# Fitting a nanobody to a Pseudomonas immunity protein

How can a binder cover nonpolar surface while satisfying the charged side chains and backbone groups beside it? That is the problem posed by this site on an immunity protein from Pseudomonas. Its helices mix aromatic rings with charged residues, while its strands and loops present proline, glycine and alanine.

All structures and binding effects described here come from computation rather than measurement.

Target sequence: MSIVEQIVKNESVEDVLTLFALNKGLPSLDMMFSRYRREVIISGEFLRVYRRLFDEGVLAPGDNIIAAKGPNWKEPKFLSDKRYAV

Starting nanobody: QVQLQESGGGLVQPGGSLRLSCAASGSISSSYSMGWYRQAPGKQREPVAISSFSGSTIYAEPVKGRFTISRDNAQNKVYLQMNSLKPEDTAVYYCWLFDYLTLAVSWGQGTQVTVSS

Folding the sequences together gives this model.
Amino acid sequence: MSIVEQIVKNESVEDVLTLFALNKGLPSLDMMFSRYRREVIISGEFLRVYRRLFDEGVLAPGDNIIAAKGPNWKEPKFLSDKRYAV
Amino acid sequence: QVQLQESGGGLVQPGGSLRLSCAASGSISSSYSMGWYRQAPGKQREPVAISSFSGSTIYAEPVKGRFTISRDNAQNKVYLQMNSLKPEDTAVYYCWLFDYLTLAVSWGQGTQVTVSS
């Protein structure tokens, strides 16, 4: 199981998007969840959380279709805790 | 598509004030946020302030307490009141709109703010 798969399966949609939206556009993020955690897409949770992260200022519009860190961005706890070997 | 027009930039002395305006027109959904970025010469563009759809106002740390964002939903306008201006606030200020329905971002052309003695 890849580190990306482990993160997507084990962490909140909020925490996954807080990190991966900084280098992946919406189609790539959709594909990532569709592959490893499809129920998040089907339920509508993916888009609700994506919009909320912009609404709360965790993410902000970036260049092209990739998000930037918003004023309220904070490193997800799984990254600061070094839960995954990288 | 959405068009954004900024106004209100200019030259001001340190400690002075400016008010920026941004008017949005075109095909705008009922659910959107607006905000401001700035870019100083040779630096990366950085967020300044956000007026979210839910009504939250969010500020970058360097401007908290000095800048106030406000919004006129009836006219699809956003304002940035900039008080206690410092030379480090000198930048091109860009308005943006994020449409929550289409997930599209629109950018203004920018307005220059210069804080100098």

Numbering runs sequentially along each chain, and residues belong to the binder unless marked as the target's. At the start, the CDR2 loop meets target Asp55 and Pro71, CDR3 reaches the target's helices and Pro61, and the framework adds contacts with both prolines. Each trial is compared with the template, the best design so far.

## Trial 1: L103V

What happens when Leu103 in CDR3 shortens to valine?

Prediction: The modelled interaction gets much weaker. Leu103 rests against target Leu26 and Tyr50, and valine may lack the reach to do this well. The variant cannot be placed reliably, so its contacts are unknown.

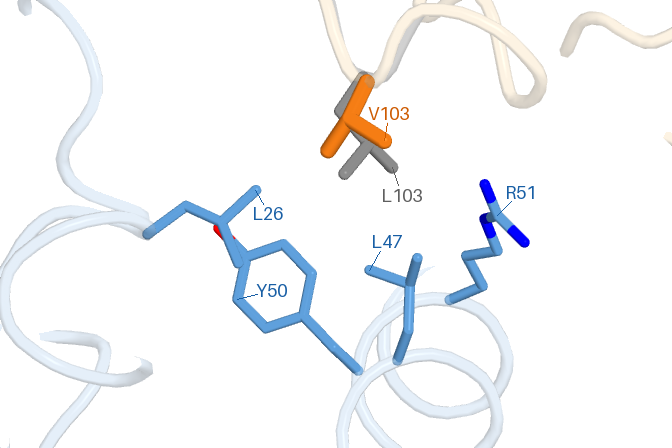
L103V near target Leu26, Leu47, Tyr50 and Arg51, with the old side chain gray, the new one orange and target residues blue. Dashes in these pictures mark polar contacts in a single prediction; the text follows the consensus of the predictions, so the two can differ.

## Trial 2: S52P/L101Y

How does proline in CDR2 combine with tyrosine in CDR3?

Prediction: Together they greatly weaken the modelled interaction. In the template, Ser52 lies against target Asp55 and Leu101 grazes target Arg51. No dependable pose emerges, and either proline's rigidity or tyrosine's bulk could be responsible.

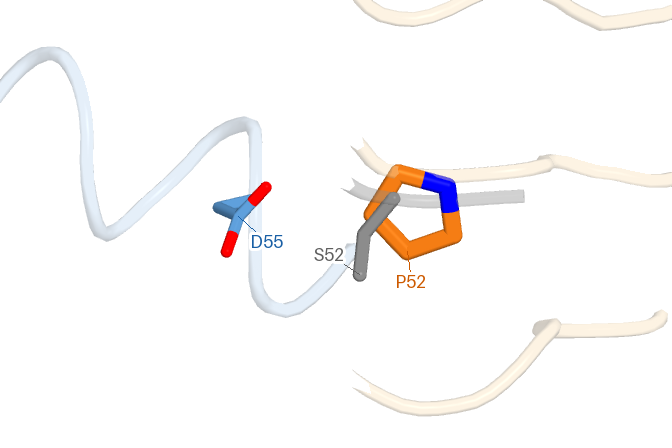
S52P beside target Asp55.

## Trial 3: Y100D

What does aspartate do in place of CDR3's Tyr100?

Prediction: The modelled interaction weakens. Asp100 keeps the backbone hydrogen bond to target Arg51 but loses tyrosine's packing and hydrogen bonds with target Asp55, whose negative charge may also repel it. Leu103 loses contact with target Leu26.

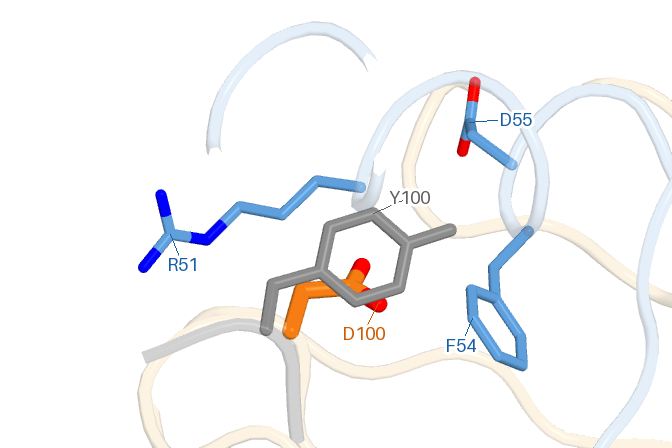
Y100D with target Arg51, Phe54 and Asp55.

## Trial 4: Y59N

What follows when Tyr59 in CDR2 becomes asparagine?

Prediction: A much weaker modelled interaction results, with no reliable pose. Tyr59 only brushes target Pro71, so its direct contacts do not explain the loss.

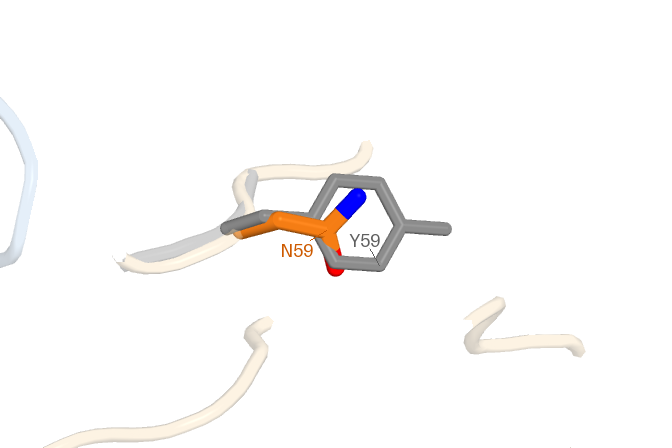
Y59N laid onto the template's pose, with no target residue close enough to draw.

## Trial 5: I50T

How does polar threonine compare with Ile50 in CDR2?

Prediction: It leaves the modelled interaction far weaker. Ile50 sits against target Pro71, and a smaller side chain carrying a hydroxyl probably suits that nonpolar ring less well. The variant's placement is uncertain.

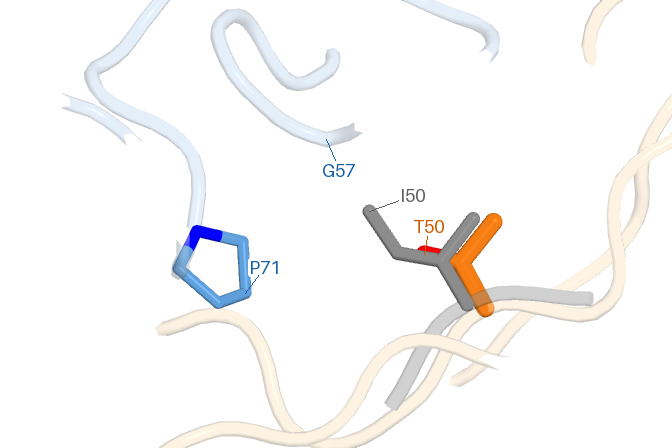
I50T near target Gly57 and Pro71.

## Trial 6: Y59L

What if Tyr59 becomes hydrophobic leucine?

Prediction: The modelled interaction gets much weaker. Leucine skims target Pro71 as tyrosine does, and Phe98 even gains contact with target Pro61. The contacts offer no explanation, though tyrosine may support the nanobody's own structure.

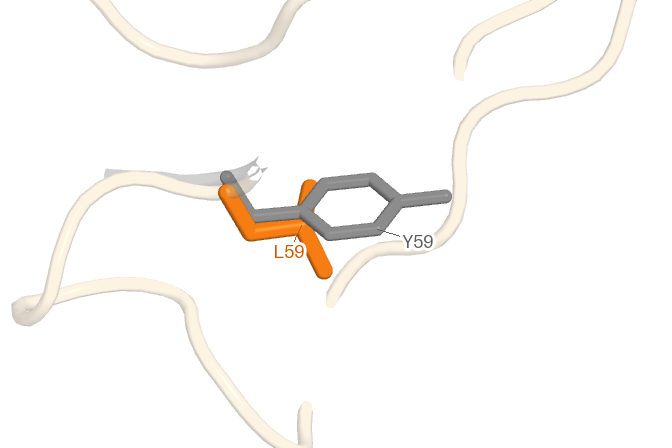
Y59L, with no target residue near enough to show.

## Trial 7: I58V/V105W

What comes of a smaller residue in CDR2 and a larger one in CDR3?

Prediction: The modelled interaction gets stronger, and both changes enter the template. Val105 contacts only target Pro61, whereas Trp105 also covers target Phe54, Gly62, Ile65, Ile66 and Ala67 and hydrogen-bonds to the target backbone at Gly62 and Asn64. Framework Tyr37 and Trp107 gain bonds to the target backbone too.

Val58 keeps its contact with target Pro71 but lets go of target Glu56 and Gly57. Tryptophan's broad ring is the likelier source of the gain, although this trial does not separate the changes.

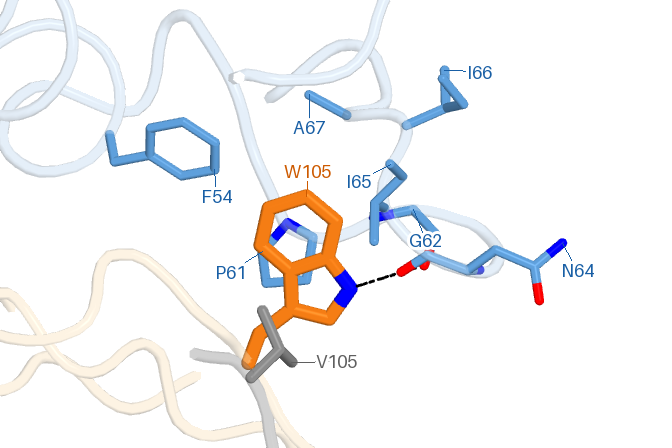
V105W among target Phe54, Pro61, Gly62 and Asn64 through Ala67.

## Trial 8: W105I

How does isoleucine fare in place of Trp105?

Prediction: The modelled interaction weakens sharply, and no trustworthy pose remains. Tryptophan spans the target from Phe54 to Ala67, a surface that a compact hydrophobic side chain probably cannot cover.

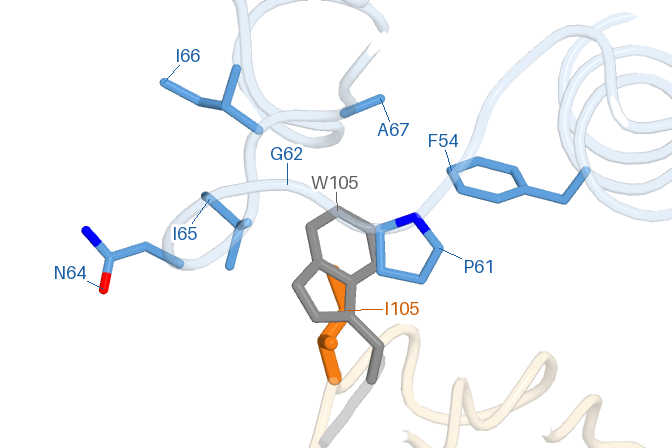
W105I with target Phe54, Pro61, Gly62 and Asn64 through Ala67.

## Trial 9: I50L/Y59S

What do leucine at position 50 and serine at 59 do together?

Prediction: They make the modelled interaction much weaker. Leu50 still meets target Pro71 and adds target Gly57, Ser59 stays marginal to the interface, and Trp105 loses packing against target Gly62. Removing Tyr59 is a plausible cause given trials 4 and 6, but leucine may contribute.

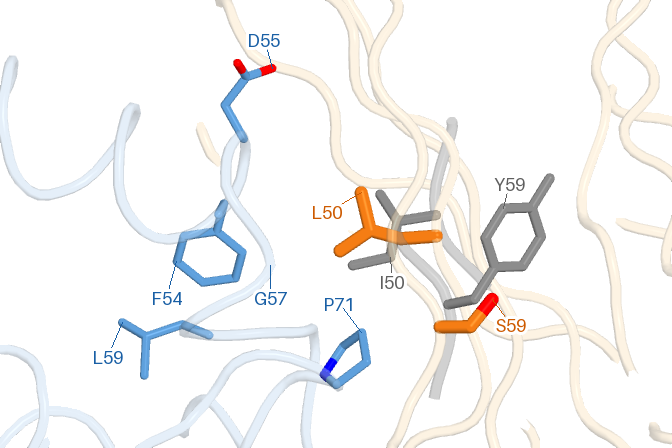
I50L/Y59S with target Phe54, Asp55, Gly57, Leu59 and Pro71.

## Trial 10: Y59R/W96M

What is the effect of arginine at position 59 with methionine at 96?

Prediction: The modelled interaction is far weaker. Arg59 grazes target Pro71 and Met96 contacts target Pro61, like their predecessors. Other contacts shift: Tyr37 trades target Ala60 for target Pro61 and loses its bond to the target's Lys69 backbone. Losing either aromatic ring could account for the result.

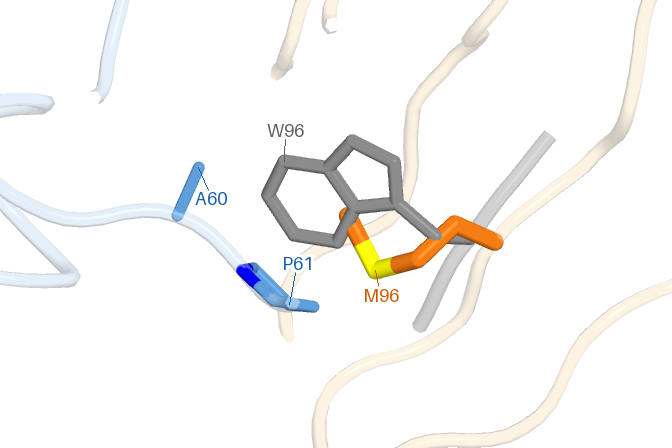
W96M beside target Ala60 and Pro61.

## Trial 11: F53L/L103E

How do leucine at position 53 and glutamate at 103 fit?

Prediction: The pair weakens the modelled interaction greatly, leaving its pose unresolved. In the template, the Phe53 backbone bonds to target Asp55, and Leu103 nestles against target Leu26, Tyr50 and Arg51. Burying a charge there may be costly despite the arginine, but the effect of F53L cannot be separated.

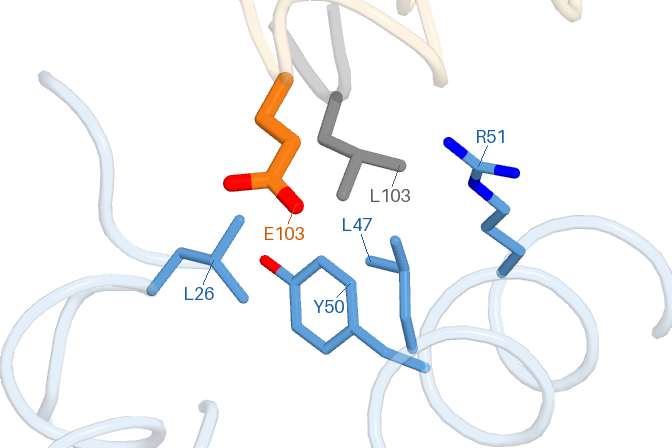
L103E near target Leu26, Leu47, Tyr50 and Arg51.

## Trial 12: L103V

What does valine at position 103 do now that the template carries I58V/V105W?

Prediction: The modelled interaction gets weaker. Val103 reaches target Leu26 and Tyr50 but no longer target Arg51, and Tyr37, Pro47 and Trp105 also lose contacts. Both valine trials suggest that leucine's length matters.

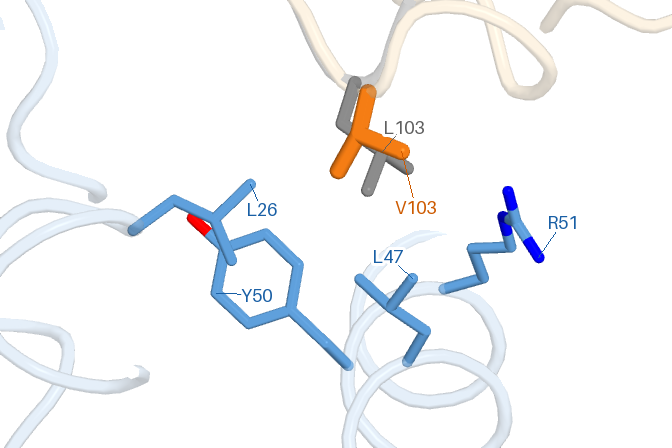
L103V with target Leu26, Leu47, Tyr50 and Arg51.

## Trial 13: Y100D

How does aspartate at position 100 behave in this template?

Prediction: The modelled interaction is essentially unchanged, and Tyr100 stays. Asp100 keeps the backbone bond to target Arg51 and loses the contacts with target Asp55. Phe53 gives up its own bond to that aspartate but gains packing against target Arg51, perhaps compensating. Set beside trial 3, this suggests that a change's cost depends on the surrounding design.

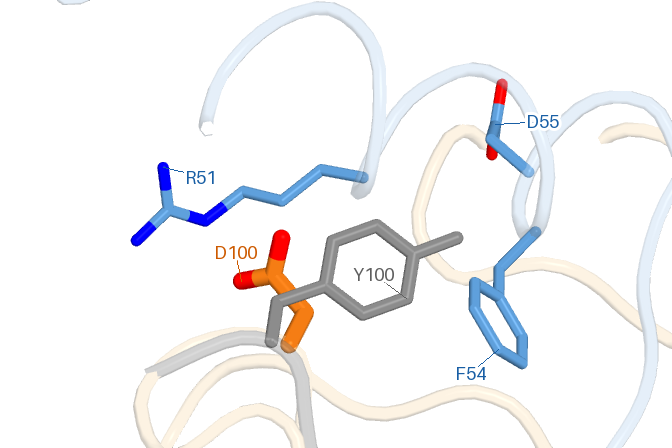
Y100D near target Arg51, Phe54 and Asp55.

## Trial 14: S52G

What happens when Ser52 becomes glycine?

Prediction: The modelled interaction strengthens, so Gly52 joins the template. Serine's hydrogen bond and packing with target Asp55 disappear, but Ser56 now bonds to both that residue's side chain and its backbone, and Val58 reaches target Gly57. Glycine may give CDR2 the room or flexibility to settle more favorably.

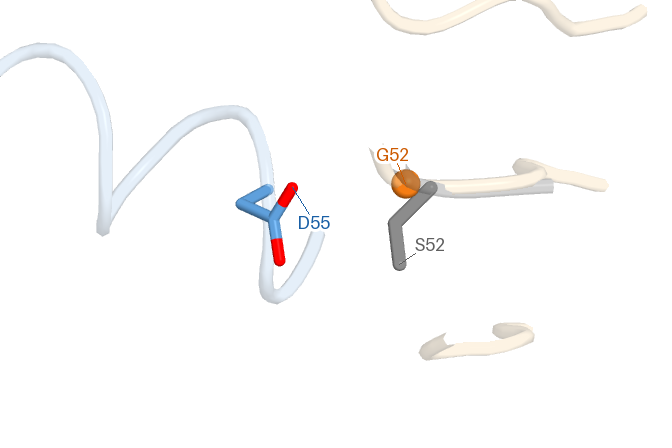
S52G beside target Asp55.

## Trial 15: F53L/S54Y

What if CDR2 carries leucine at position 53 and tyrosine at 54?

Prediction: A weaker modelled interaction follows. Leu53 preserves the backbone bond to target Asp55. Ser54 bonds to that aspartate through both backbone and side chain, whereas Tyr54 hardly reaches it. Those lost bonds are a likely cause, though neither change is tested alone.

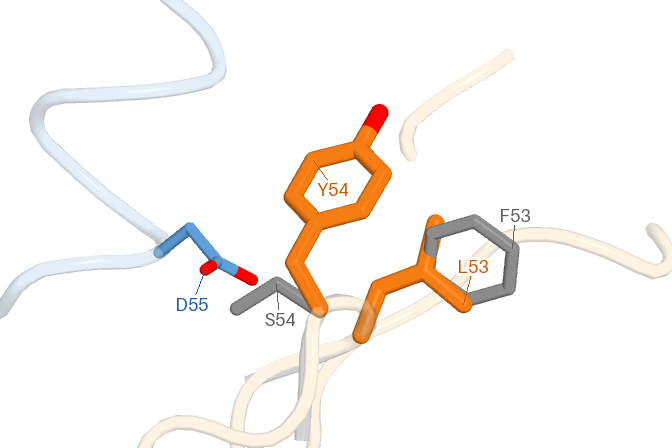
F53L/S54Y around target Asp55.

## Trial 16: F98M

How does flexible methionine compare with Phe98 in CDR3?

Prediction: The modelled interaction holds about steady, and the template keeps Phe98. Both side chains lie against target Phe54, so an aromatic ring appears unnecessary here.

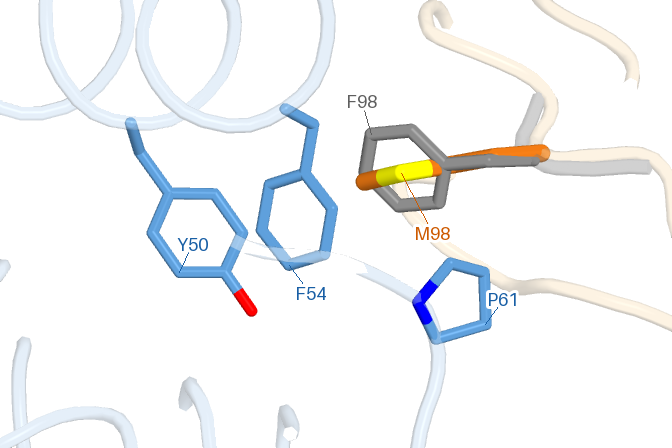
F98M with target Tyr50, Phe54 and Pro61.

## Trial 17: F98Q

What does polar glutamine do at the same position?

Prediction: It makes the modelled interaction stronger and is carried forward. Gln98 still contacts target Phe54. The Leu101 backbone gains a hydrogen bond to target Arg51, and Phe53 settles against target Asp55 as Tyr100 releases it. The benefit may therefore come from a rearrangement of the loops.

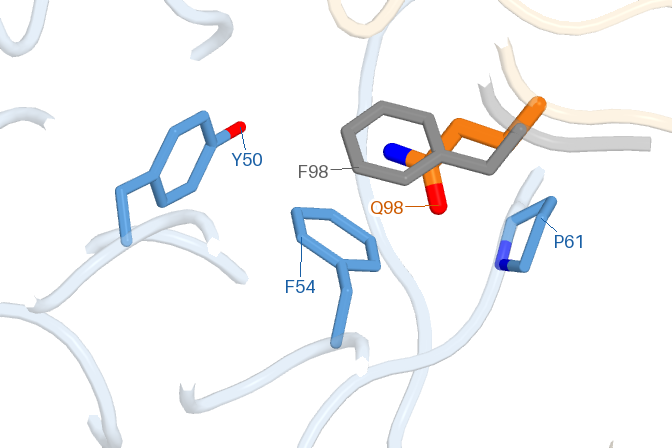
F98Q with target Tyr50, Phe54 and Pro61.

## Trial 18: W96I/W105M

What follows when the CDR3 tryptophans become isoleucine and methionine?

Prediction: The modelled interaction becomes much weaker. Ile96 still meets target Pro61, but Met105 loses packing against target Asn64 and Ala67, along with the bonds to the target backbone. This fits a need for tryptophan at 105, though W96I may share the cost.

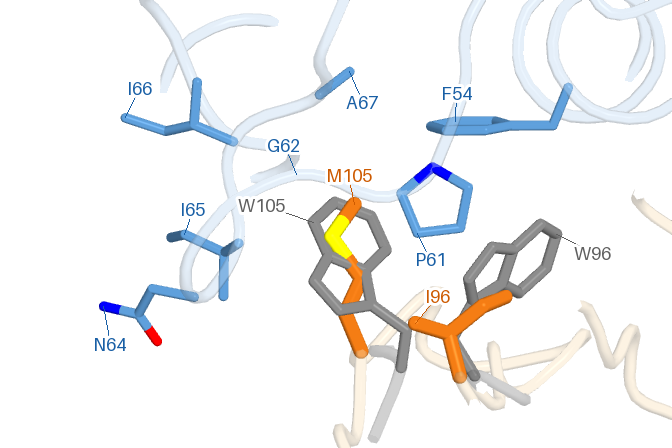
W96I/W105M among target Phe54, Pro61, Gly62 and Asn64 through Ala67.

## Trial 19: F53G

What happens when Phe53 becomes glycine?

Prediction: The modelled interaction weakens greatly. The backbone bond to target Asp55 survives, but the packing there is lost, as is a salt bridge from framework Arg45 to target Asp63. A glycine next to Gly52 may also leave the loop too loose.

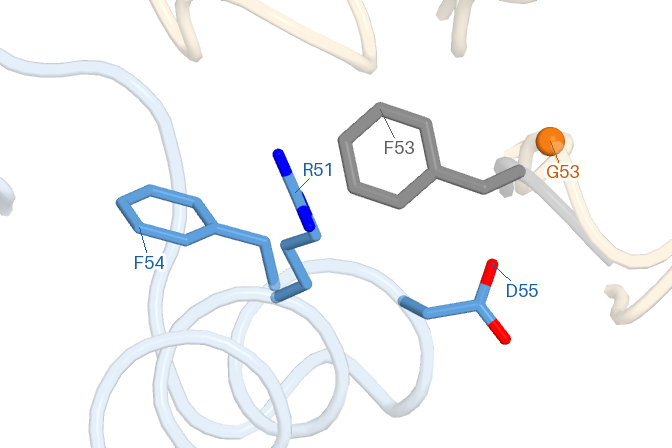
F53G near target Arg51, Phe54 and Asp55.

## The resulting design: S52G/I58V/F98Q/V105W

The best design is that of trial 17. Its modelled interaction is much stronger than the starting nanobody's, and its interface is predicted with confidence.

Final sequence: QVQLQESGGGLVQPGGSLRLSCAASGSISSSYSMGWYRQAPGKQREPVAISGFSGSTVYAEPVKGRFTISRDNAQNKVYLQMNSLKPEDTAVYYCWLQDYLTLAWSWGQGTQVTVSS

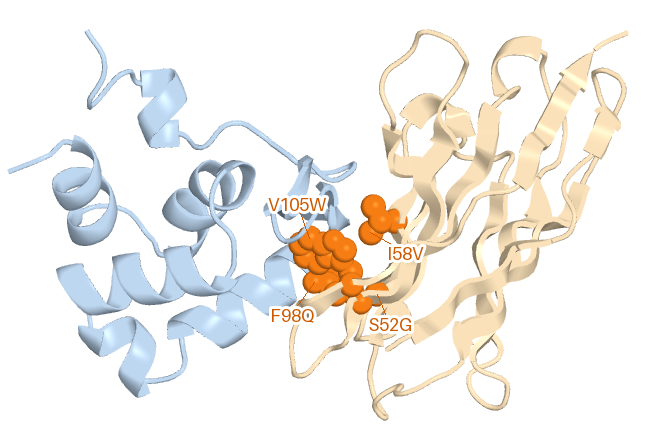
The whole complex, with the target pale blue, the binder pale orange and the S52G/I58V/F98Q/V105W changes as orange spheres.

## What this target wants from a binder

The predictions favor tryptophan at binder position 105, spread over target Phe54 and the stretch from target Pro61 to Ala67, with Tyr37, Trp96 and Trp107 gathered around that proline. They also favor nonpolar side chains of sufficient reach: Leu103 against target Leu26, Tyr50 and Arg51, and Ile50 against target Pro71, alongside Val58.

Around target Asp55, the preferred arrangement is glycine at binder position 52, phenylalanine at 53 and small hydrogen-bonding serines at 54 and 56. Glutamine is favored at 98, with the backbones of Tyr100 and Leu101 holding target Arg51.

The predictions argue against shrinking Trp105, shortening or charging Leu103, making Ile50 polar or removing the Phe53 side chain. Proline at 52, tyrosine at 54 and replacements for Trp96 are suspect, though tested only in pairs. Tyr59 is worth keeping despite its slight contact with the target, since every variant that replaces it has a much weaker modelled interaction.